# Side-chain swaps in a minibinder against a Treponema C40 peptidase

This site on a C40 family peptidase from Treponema poses a mixed chemical problem: a binder must satisfy the backbone and acidic side chains of an exposed loop while covering nonpolar groups on a neighboring helix. All structures and binding changes were computed rather than measured, with outcomes reflecting how a structure prediction model rated each interface.

Target sequence: MTADIDDLIGIPYKDHGRDHNGMDCYGLAIEAAARFGYKLNDVVYENHNAELADVYAPTLNVHRIEKPREGALLEMTADNGNLHIGICINNKEFIHETRNGSRINRIGVLPVRNIYGIDIRL

Starting binder, 87 residues: GNLVPITKKELEKALSKVLKEENLEALIVPKGKYHGVIVRKKGSKDIAILMGVPRKAKSEKEKERILKDAVKKLKRSIKIMEKLLAQ

Co-folded model of the target and the binder:
């Protein structure tokens, strides 16, 4: 992995945020995907319940894959039951936005619902 | 206890004025305890608004509150969508 994501670490949480002053999980994922050459569609998200993930997924232009890889969208369930997403930076780790700022974690620290390849290349 | 359903038709009716005024269309898909609602501008692949609205309420009064809340959330989401598109 050679994409530069260092400046994406430590971005504070901001609901509906889309810049380095603050991002939510979608804002961070859109930017991280772009760094790996993928265009993740933006959304305005009002219900975070993971139960609706399968209803929402078609709006993102993604396809299900079996194993994590660089640039894959990682769909997870947060501790409160909410839908959460991040971008895999390799086959073991992902970057995401959290209430304590953006960070890299190992895949599996939250239950993984689905792994997706992003259809649209930049 | 006995729950009051919130039907797809009732939700469509509640959102219809805002959807028409803003030239938006909605797809409503039941899933689990929610209506999943996907809102887009007609004929557009622009940013989608993604909402969930409970499919049942504990009373007719709660049902009315849920439907009013859905309208408020849609209006707020339209403003956010417009800001994101303007960037």
């Amino acid at each position: 992995m050679t994409a530069d994501i260092d400046d994406l670490i430590g971005i504070p949480y901001k609901d509906h945020g889309r810049d380095h002053n603050g991002m939510d999980c979608y804002g961070l994922a859109i930017e991280a995907a772009a760094r790996f050459g993928y265009k993740l569609n933006d959304v305005v998200y009002e219900n975070h319940n993971a139960e609706l993930a399968d209803v929402y997924a078609p709006t993102l232009n993604v396809h299900r894959i079996e194993k994590p890889r660089e640039g894959a969208l990682l769909e997870m369930t947060a501790d409160n039951g909410n839908l959460h997403i991040g971008i895999c930076i390799n086959n073991k780790e992902f970057i995401h936005e959290t209430r304590n700022g953006s960070r890299i974690n190992r895949i599996g620290v939250l239950p993984v619902r689905n792994i997706y390849g992003i259809d649209i290349r930049l | 206890g006995n729950l009051v359903p919130i039907t797809k038709k009732e939700l469509e009716k509640a959102l219809s004025k805002v959807l028409k005024e803003e030239n938006l269309e909605a797809l409503i898909v039941p899933k689990g305890k929610y209506h999943g609602v996907i809102v887009r501008k007609k004929g557009s692949k622009d940013i989608a608004i993604l909402m969930g609205v409970p499919r049942k309420a504990k009373s007719e009064k709660e049902k009315e509150r849920i439907l009013k809340d859905a309208v408020k959330k849609l209006k707020r989401s339209i403003k956010i969508m417009e800001k994101l598109l303007a960037q």

Initially, the binder's third strand paired with the backbone of target Val44 and Glu46. Its first two strands covered target Leu52, Val55 and Thr59, and its second helix reached target His16, Arg18 and Glu46. Each variant was made from, and compared with, the best design so far, called the reference.

(1) Y34W/A48G/M81P produced a large predicted loss. Binder Tyr34 had rested against target Asn49 and Leu52, and binder Ala48 had paired with target Val44. The variant could not be placed reliably, so its contacts were unknown. Glycine may have loosened the strand, or proline disrupted the second helix.

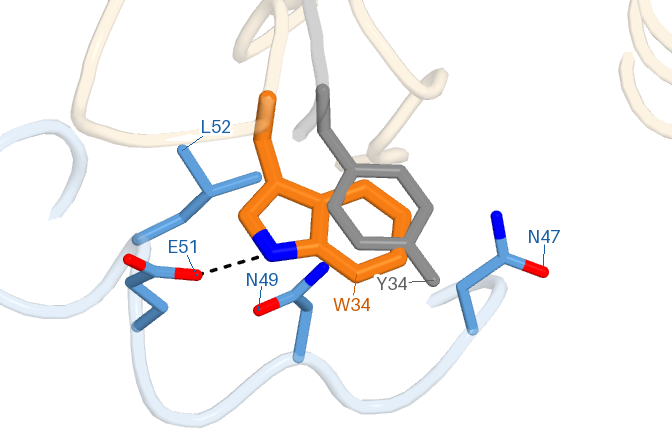
Y34W beside target Asn49, Glu51 and Leu52, with the old side chain gray, the new one orange and target residues blue. Throughout, dashed lines are the polar contacts of just the one model drawn; the text counts only contacts that most of the models share.

(2) With L50V/R76K, predicted affinity was lower. On the third strand, Val50 kept leucine's contacts with target Val43, Tyr45 and Tyr56, but neighboring Met51 lost its backbone hydrogen bond to target Tyr56. On the second helix, Lys76 lost arginine's salt bridge to target Glu46. Either shorter side chain could have been responsible.

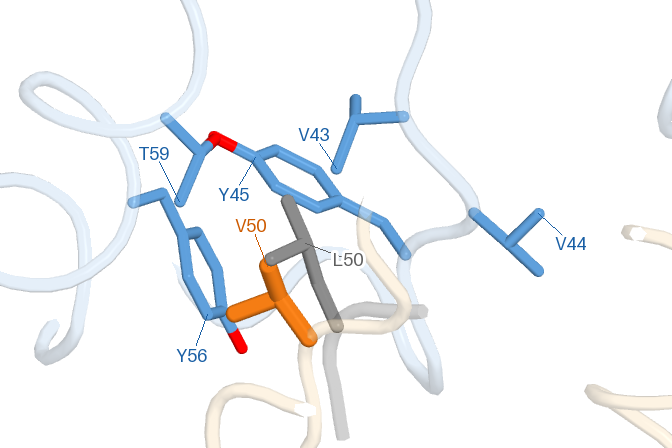
L50V with target Val43, Tyr45 and Tyr56.

(3) K31G/K73A left predicted affinity about level. Glycine on the first strand gave up a salt bridge to target Asp54 and most packing against Glu51, Leu52 and Val55, while binder Ala73 settled against target Glu46. The Lys31 contacts appeared dispensable, unless the second swap compensated.

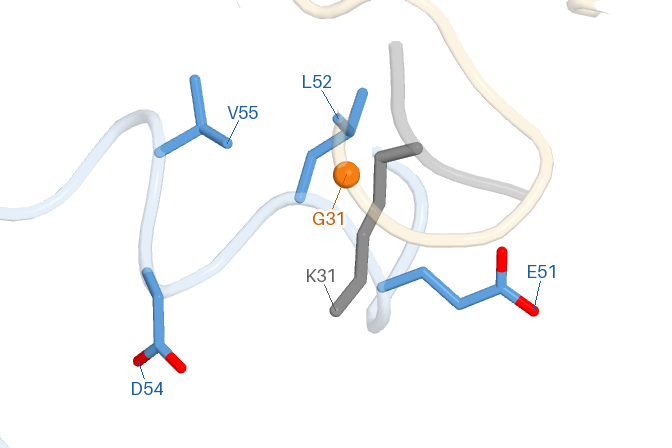
K31G with target Glu51, Leu52, Asp54 and Val55.

(4) R76S/I80V was computed to be roughly neutral. Binder Val80 still met target His16 and Val44, whereas Ser76 lost the salt bridge to target Glu46. That bridge thus seemed to matter little, making L50V the likelier problem in variant 2.

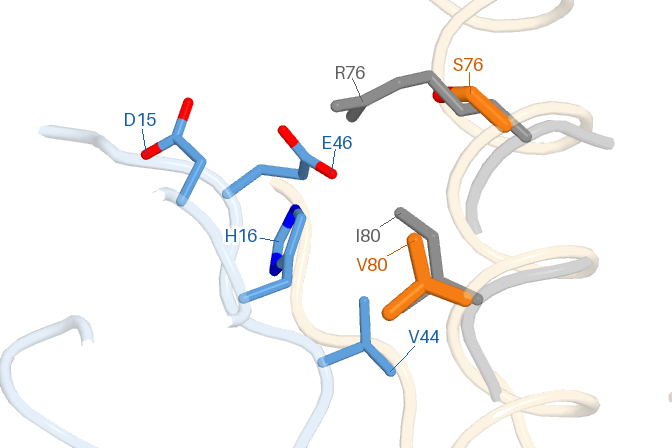
R76S/I80V with target His16, Val44 and Glu46.

(5) Predicted affinity rose with L50Y/L84R, which became the reference. Binder Tyr50 kept the strand pairing and exchanged packing against target Tyr45 for a hydrogen bond to Thr59. On the second helix, Leu84 had touched only target Arg18; arginine added a salt bridge to target Asp42 and hydrogen bonds to the His16 and Val43 backbones. These polar contacts plausibly outweighed repulsion from Arg18, though neither swap was tested alone.

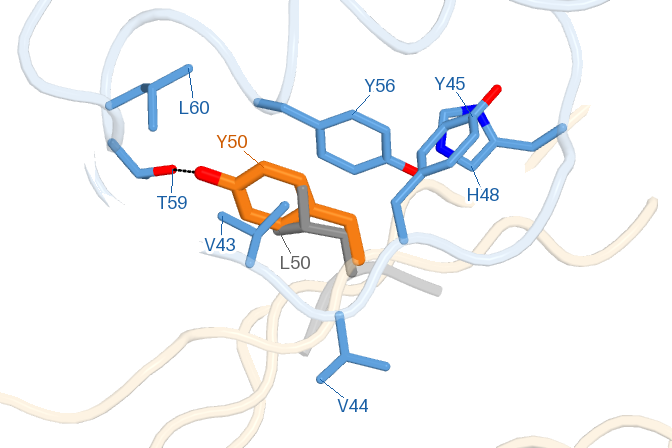
L50Y with target Val43, Tyr56 and Thr59.

(6) H35R/M51H was expected to be a weaker binder. Binder position 35 still only grazed target Leu52, and His51 kept methionine's contacts with target Glu46 and Tyr56. The cost may have been indirect, since binder Lys33 and Ser77 lost hydrogen bonds to target Glu51 and Glu46, respectively.

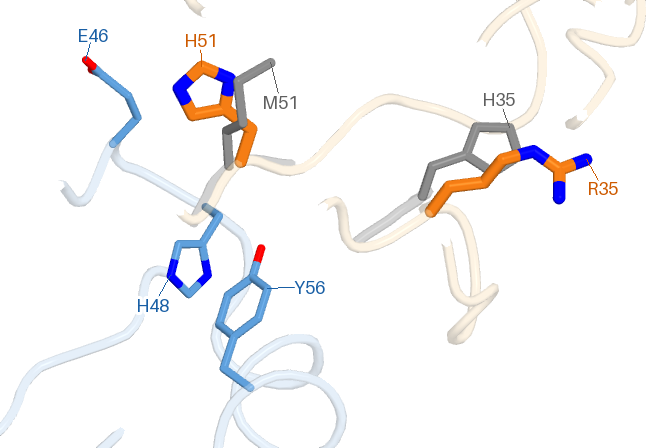
H35R/M51H with target Glu46, His48 and Tyr56.

(7) For I38Q/I80V/M81Q, predicted affinity fell sharply. On the second strand, Ile38 had covered target Val55, Tyr56 and Thr59; glutamine hydrogen-bonded to Thr59 but left Val55. Binder Val80 kept its contacts, and Gln81 moved against target Val44. Since I80V had been tolerated earlier, a polar amide on the nonpolar helix face was a likely cause, although M81Q could have contributed.

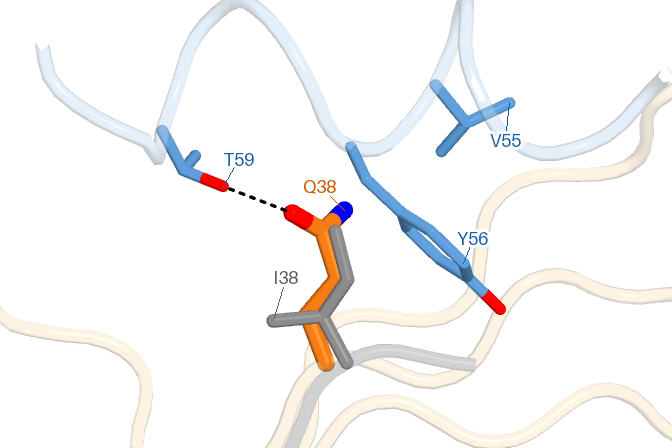
I38Q with target Val55, Tyr56 and Thr59.

(8) A48G/M51Q/I80R was computed to be strongly unfavorable. Binder Gly48 still paired with target Val44, but Gln51 lost contact with target Glu46. Binder Arg80 lay against target His16 and Val44, as isoleucine had. A more flexible strand, or a charge in a formerly nonpolar contact, may have been costly.

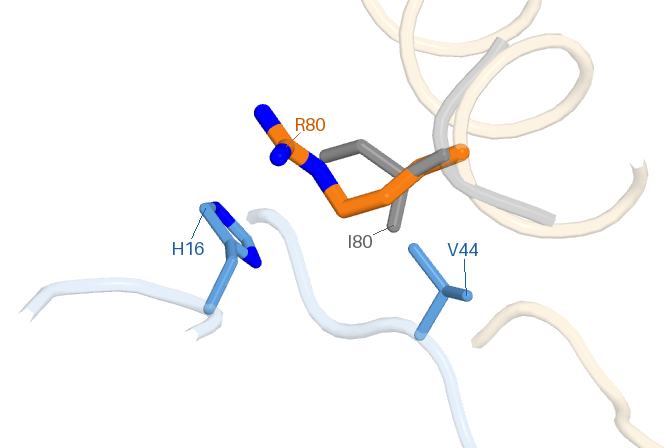
I80R with target His16 and Val44.

(9) H35Y/R84W gave a predicted loss. Binder position 35 remained peripheral. Trp84 spread across target His16, Arg18, Asp42, Val43 and Val44 but lacked arginine's salt bridge and hydrogen bonds, suggesting that broad packing could not replace polar pairing here.

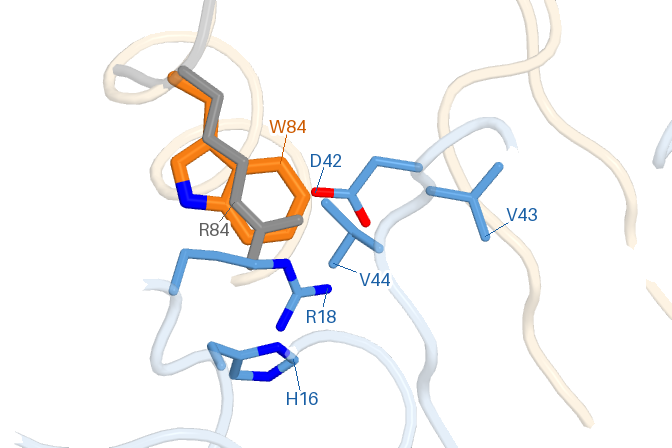
R84W with target His16, Arg18 and Asp42.

(10) Predicted affinity was higher for K41R/S44K/Y50W, and all three swaps were carried forward. Binder loop positions 41 and 44 made no lasting target contact before or after. Trp50 retained tyrosine's hydrogen bonds and extended its packing to target Tyr26, Tyr45 and Leu60, so the larger ring probably filled this nonpolar pocket better. The backbone of binder Asp46 also gained a hydrogen bond to target Asn41.

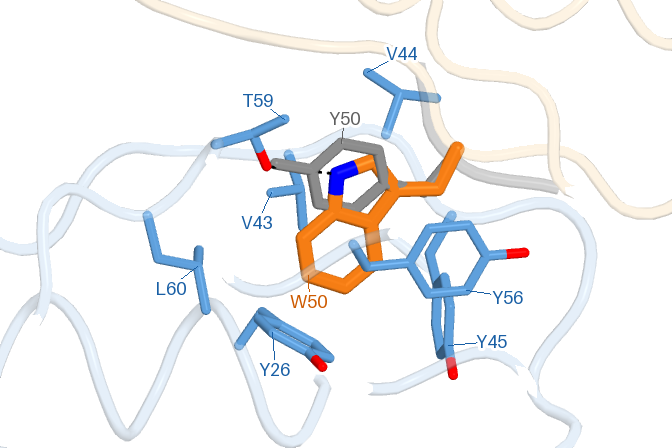
Y50W with target Tyr26, Tyr45, Tyr56 and Leu60.

(11) D46E/R55K lowered predicted affinity. In the loop before the third strand, binder Glu46 lost aspartate's backbone bond to target Asn41, while binder position 55 stayed out of contact. Binder Ala48 and Trp50 both lost interactions with target Thr59, suggesting a shift transmitted along the strand.

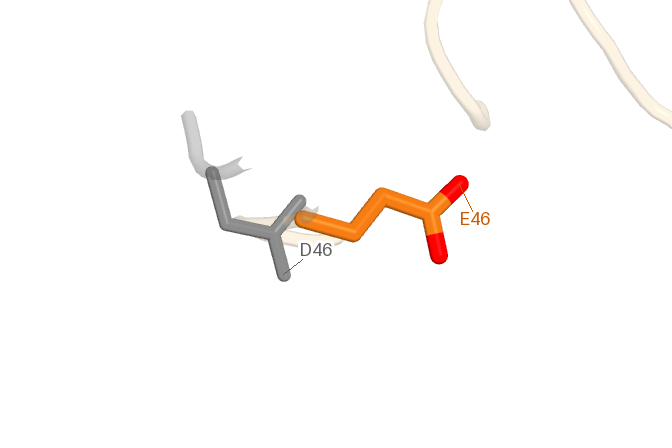
D46E, with the old binder laid onto the new pose and no target residue near enough to draw.

(12) K8A/D46E/R65K was computed to be unfavorable. Binder helix positions 8 and 65 engaged the target neither before nor after. The bond to target Asn41 again disappeared, as did the packing of binder Ala48 against target Thr59, implicating the shared D46E swap in this loop context.

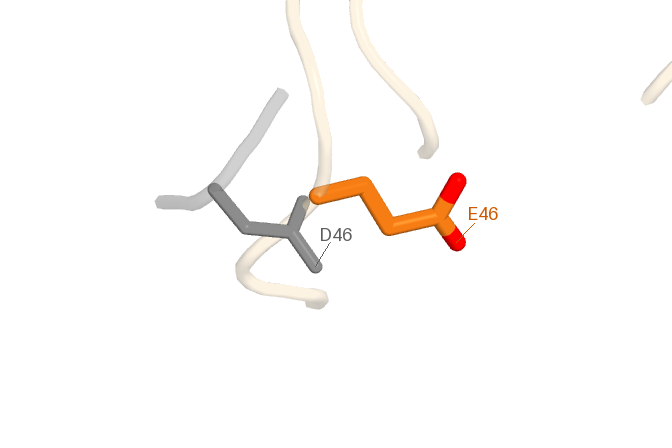
D46E, with the old binder superimposed on the new pose and no target residue within drawing range.

(13) I49Y/K73P was expected to be a much weaker binder. Tyr49 on the third strand turned a marginal contact into packing against target Val44 and Tyr45, and Pro73 still met target Glu46. Binder Asp46 switched its backbone bond from target Asn41 to Asp42. These contacts did not explain the result; proline may have destabilized the second helix.

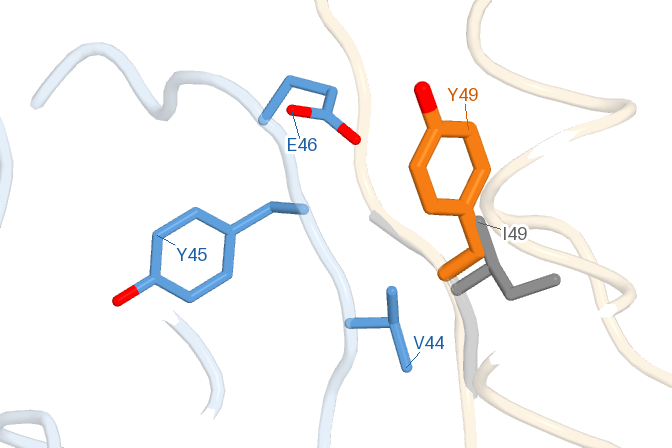
I49Y with target Val44, Tyr45 and Glu46.

(14) Predicted affinity fell with K31R/I47L/M81Q. Binder Arg31 lost the salt bridge to target Asp54, Leu47 added contact with target Val43, and Gln81 remained marginal. Variant 3 had tolerated losing that bridge, so the cause may have lain elsewhere, perhaps in the broken bond between binder Asp46 and target Asn41.

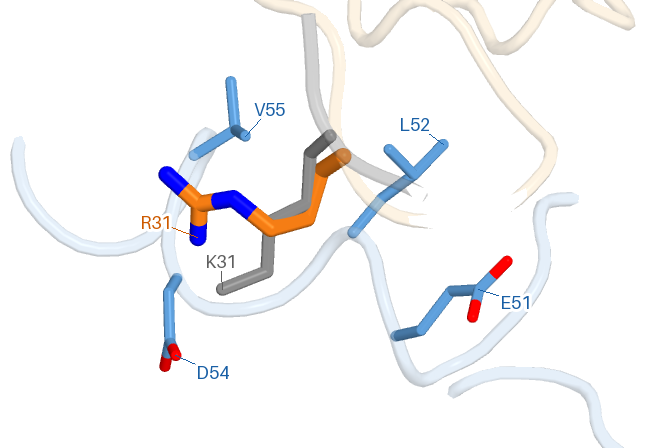
K31R with target Leu52, Asp54 and Val55.

(15) K45P/D46E brought a predicted gain and became the reference. Binder Lys45 had only brushed target Asn41, whereas Pro45 bonded to it through the backbone. Binder position 46 moved from Asn41 to pair with the backbone of target Asp42, and Trp50 reached target His48. Given variants 11 and 12, proline may have set a loop shape that accommodated glutamate and extended the strand pairing.

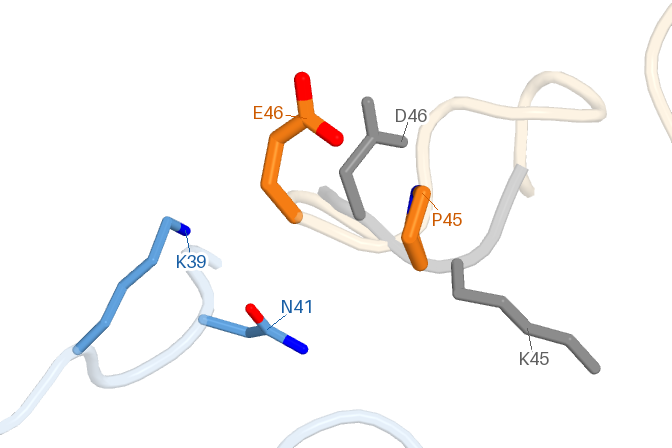
K45P/D46E with target Lys39 and Asn41.

(16) V37M/A48L had lower predicted affinity. Binder position 37 stayed at the fringe of target Tyr56. Leu48 still paired with target Val44 but lost alanine's backbone bond to Asp42, and binder Pro45 and Glu46 lost their backbone bonds too. The bulkier leucine may have pried this end of the strand away.

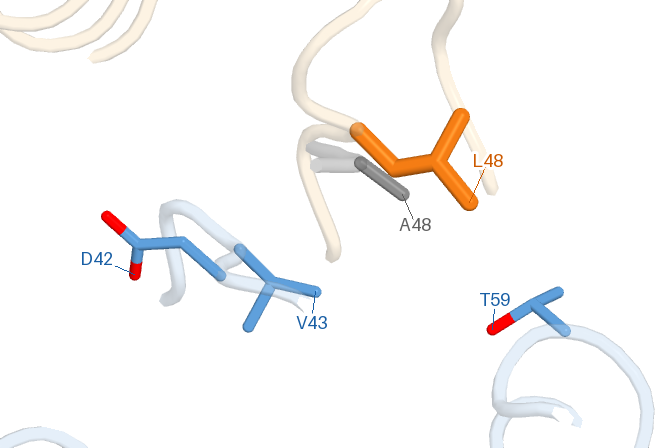
A48L with target Asp42, Val43 and Thr59.

(17) E46R/K73Y led to a large predicted loss. Binder Arg46 kept the backbone pairing with target Asp42, and Tyr73 still lay against target Glu46. Binder Pro45 and Ile47 lost contact with target Asn41 and Val44, respectively. Charge reversal may have disturbed the loop, but these modest changes did not fully explain the drop.

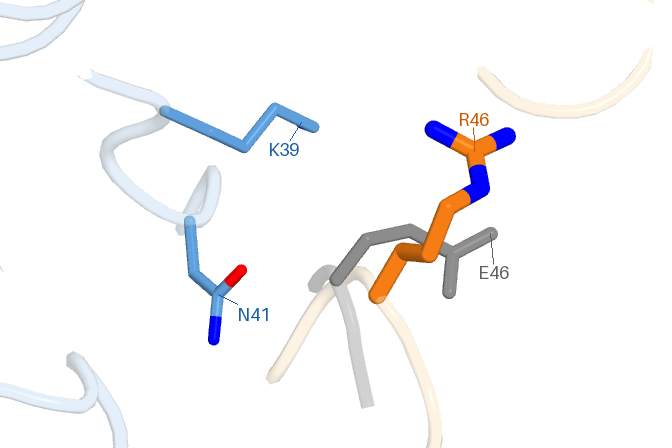
E46R with target Lys39 and Asn41.

Variant 15 was the best overall, carrying K41R/S44K/K45P/D46E/L50W/L84R. Its interface was modelled confidently, and its predicted affinity was far higher than that of the starting binder.

Final sequence: GNLVPITKKELEKALSKVLKEENLEALIVPKGKYHGVIVRRKGKPEIAIWMGVPRKAKSEKEKERILKDAVKKLKRSIKIMEKRLAQ

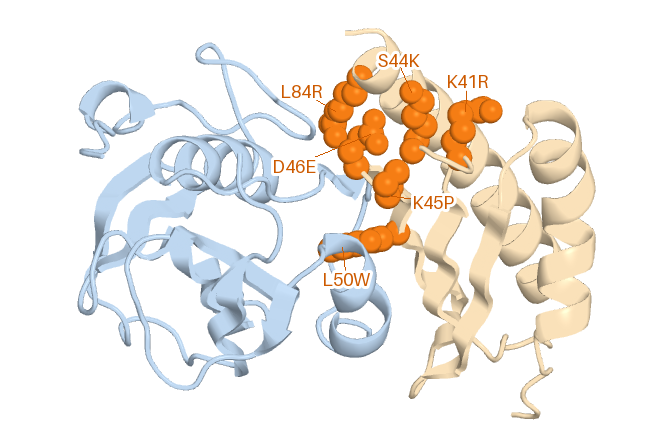
The final complex, with the target pale blue, the binder pale orange and side chains that differ from the start as orange spheres.

Taken together, the predictions favored a binder strand paired with the backbone of target Asp42 and Val44, with a small alanine at binder position 48 and a large aromatic, preferably tryptophan, at 50. They also favored arginine at 84 to engage target Asp42 and nearby backbone groups, and proline at 45 together with glutamate at 46. Aliphatic side chains appeared to suit binder position 38, against the target helix, and position 80, against target His16 and Val44. The salt bridges from binder positions 31 and 76 seemed optional.

Because swaps always came in groups, what to avoid remained an inference. The predictions disfavored binders with proline in the second helix, glycine or leucine at 48, valine at 50, polar or charged groups at 38 or 80, tryptophan at 84, arginine at 46, or glutamate at 46 without the preceding proline.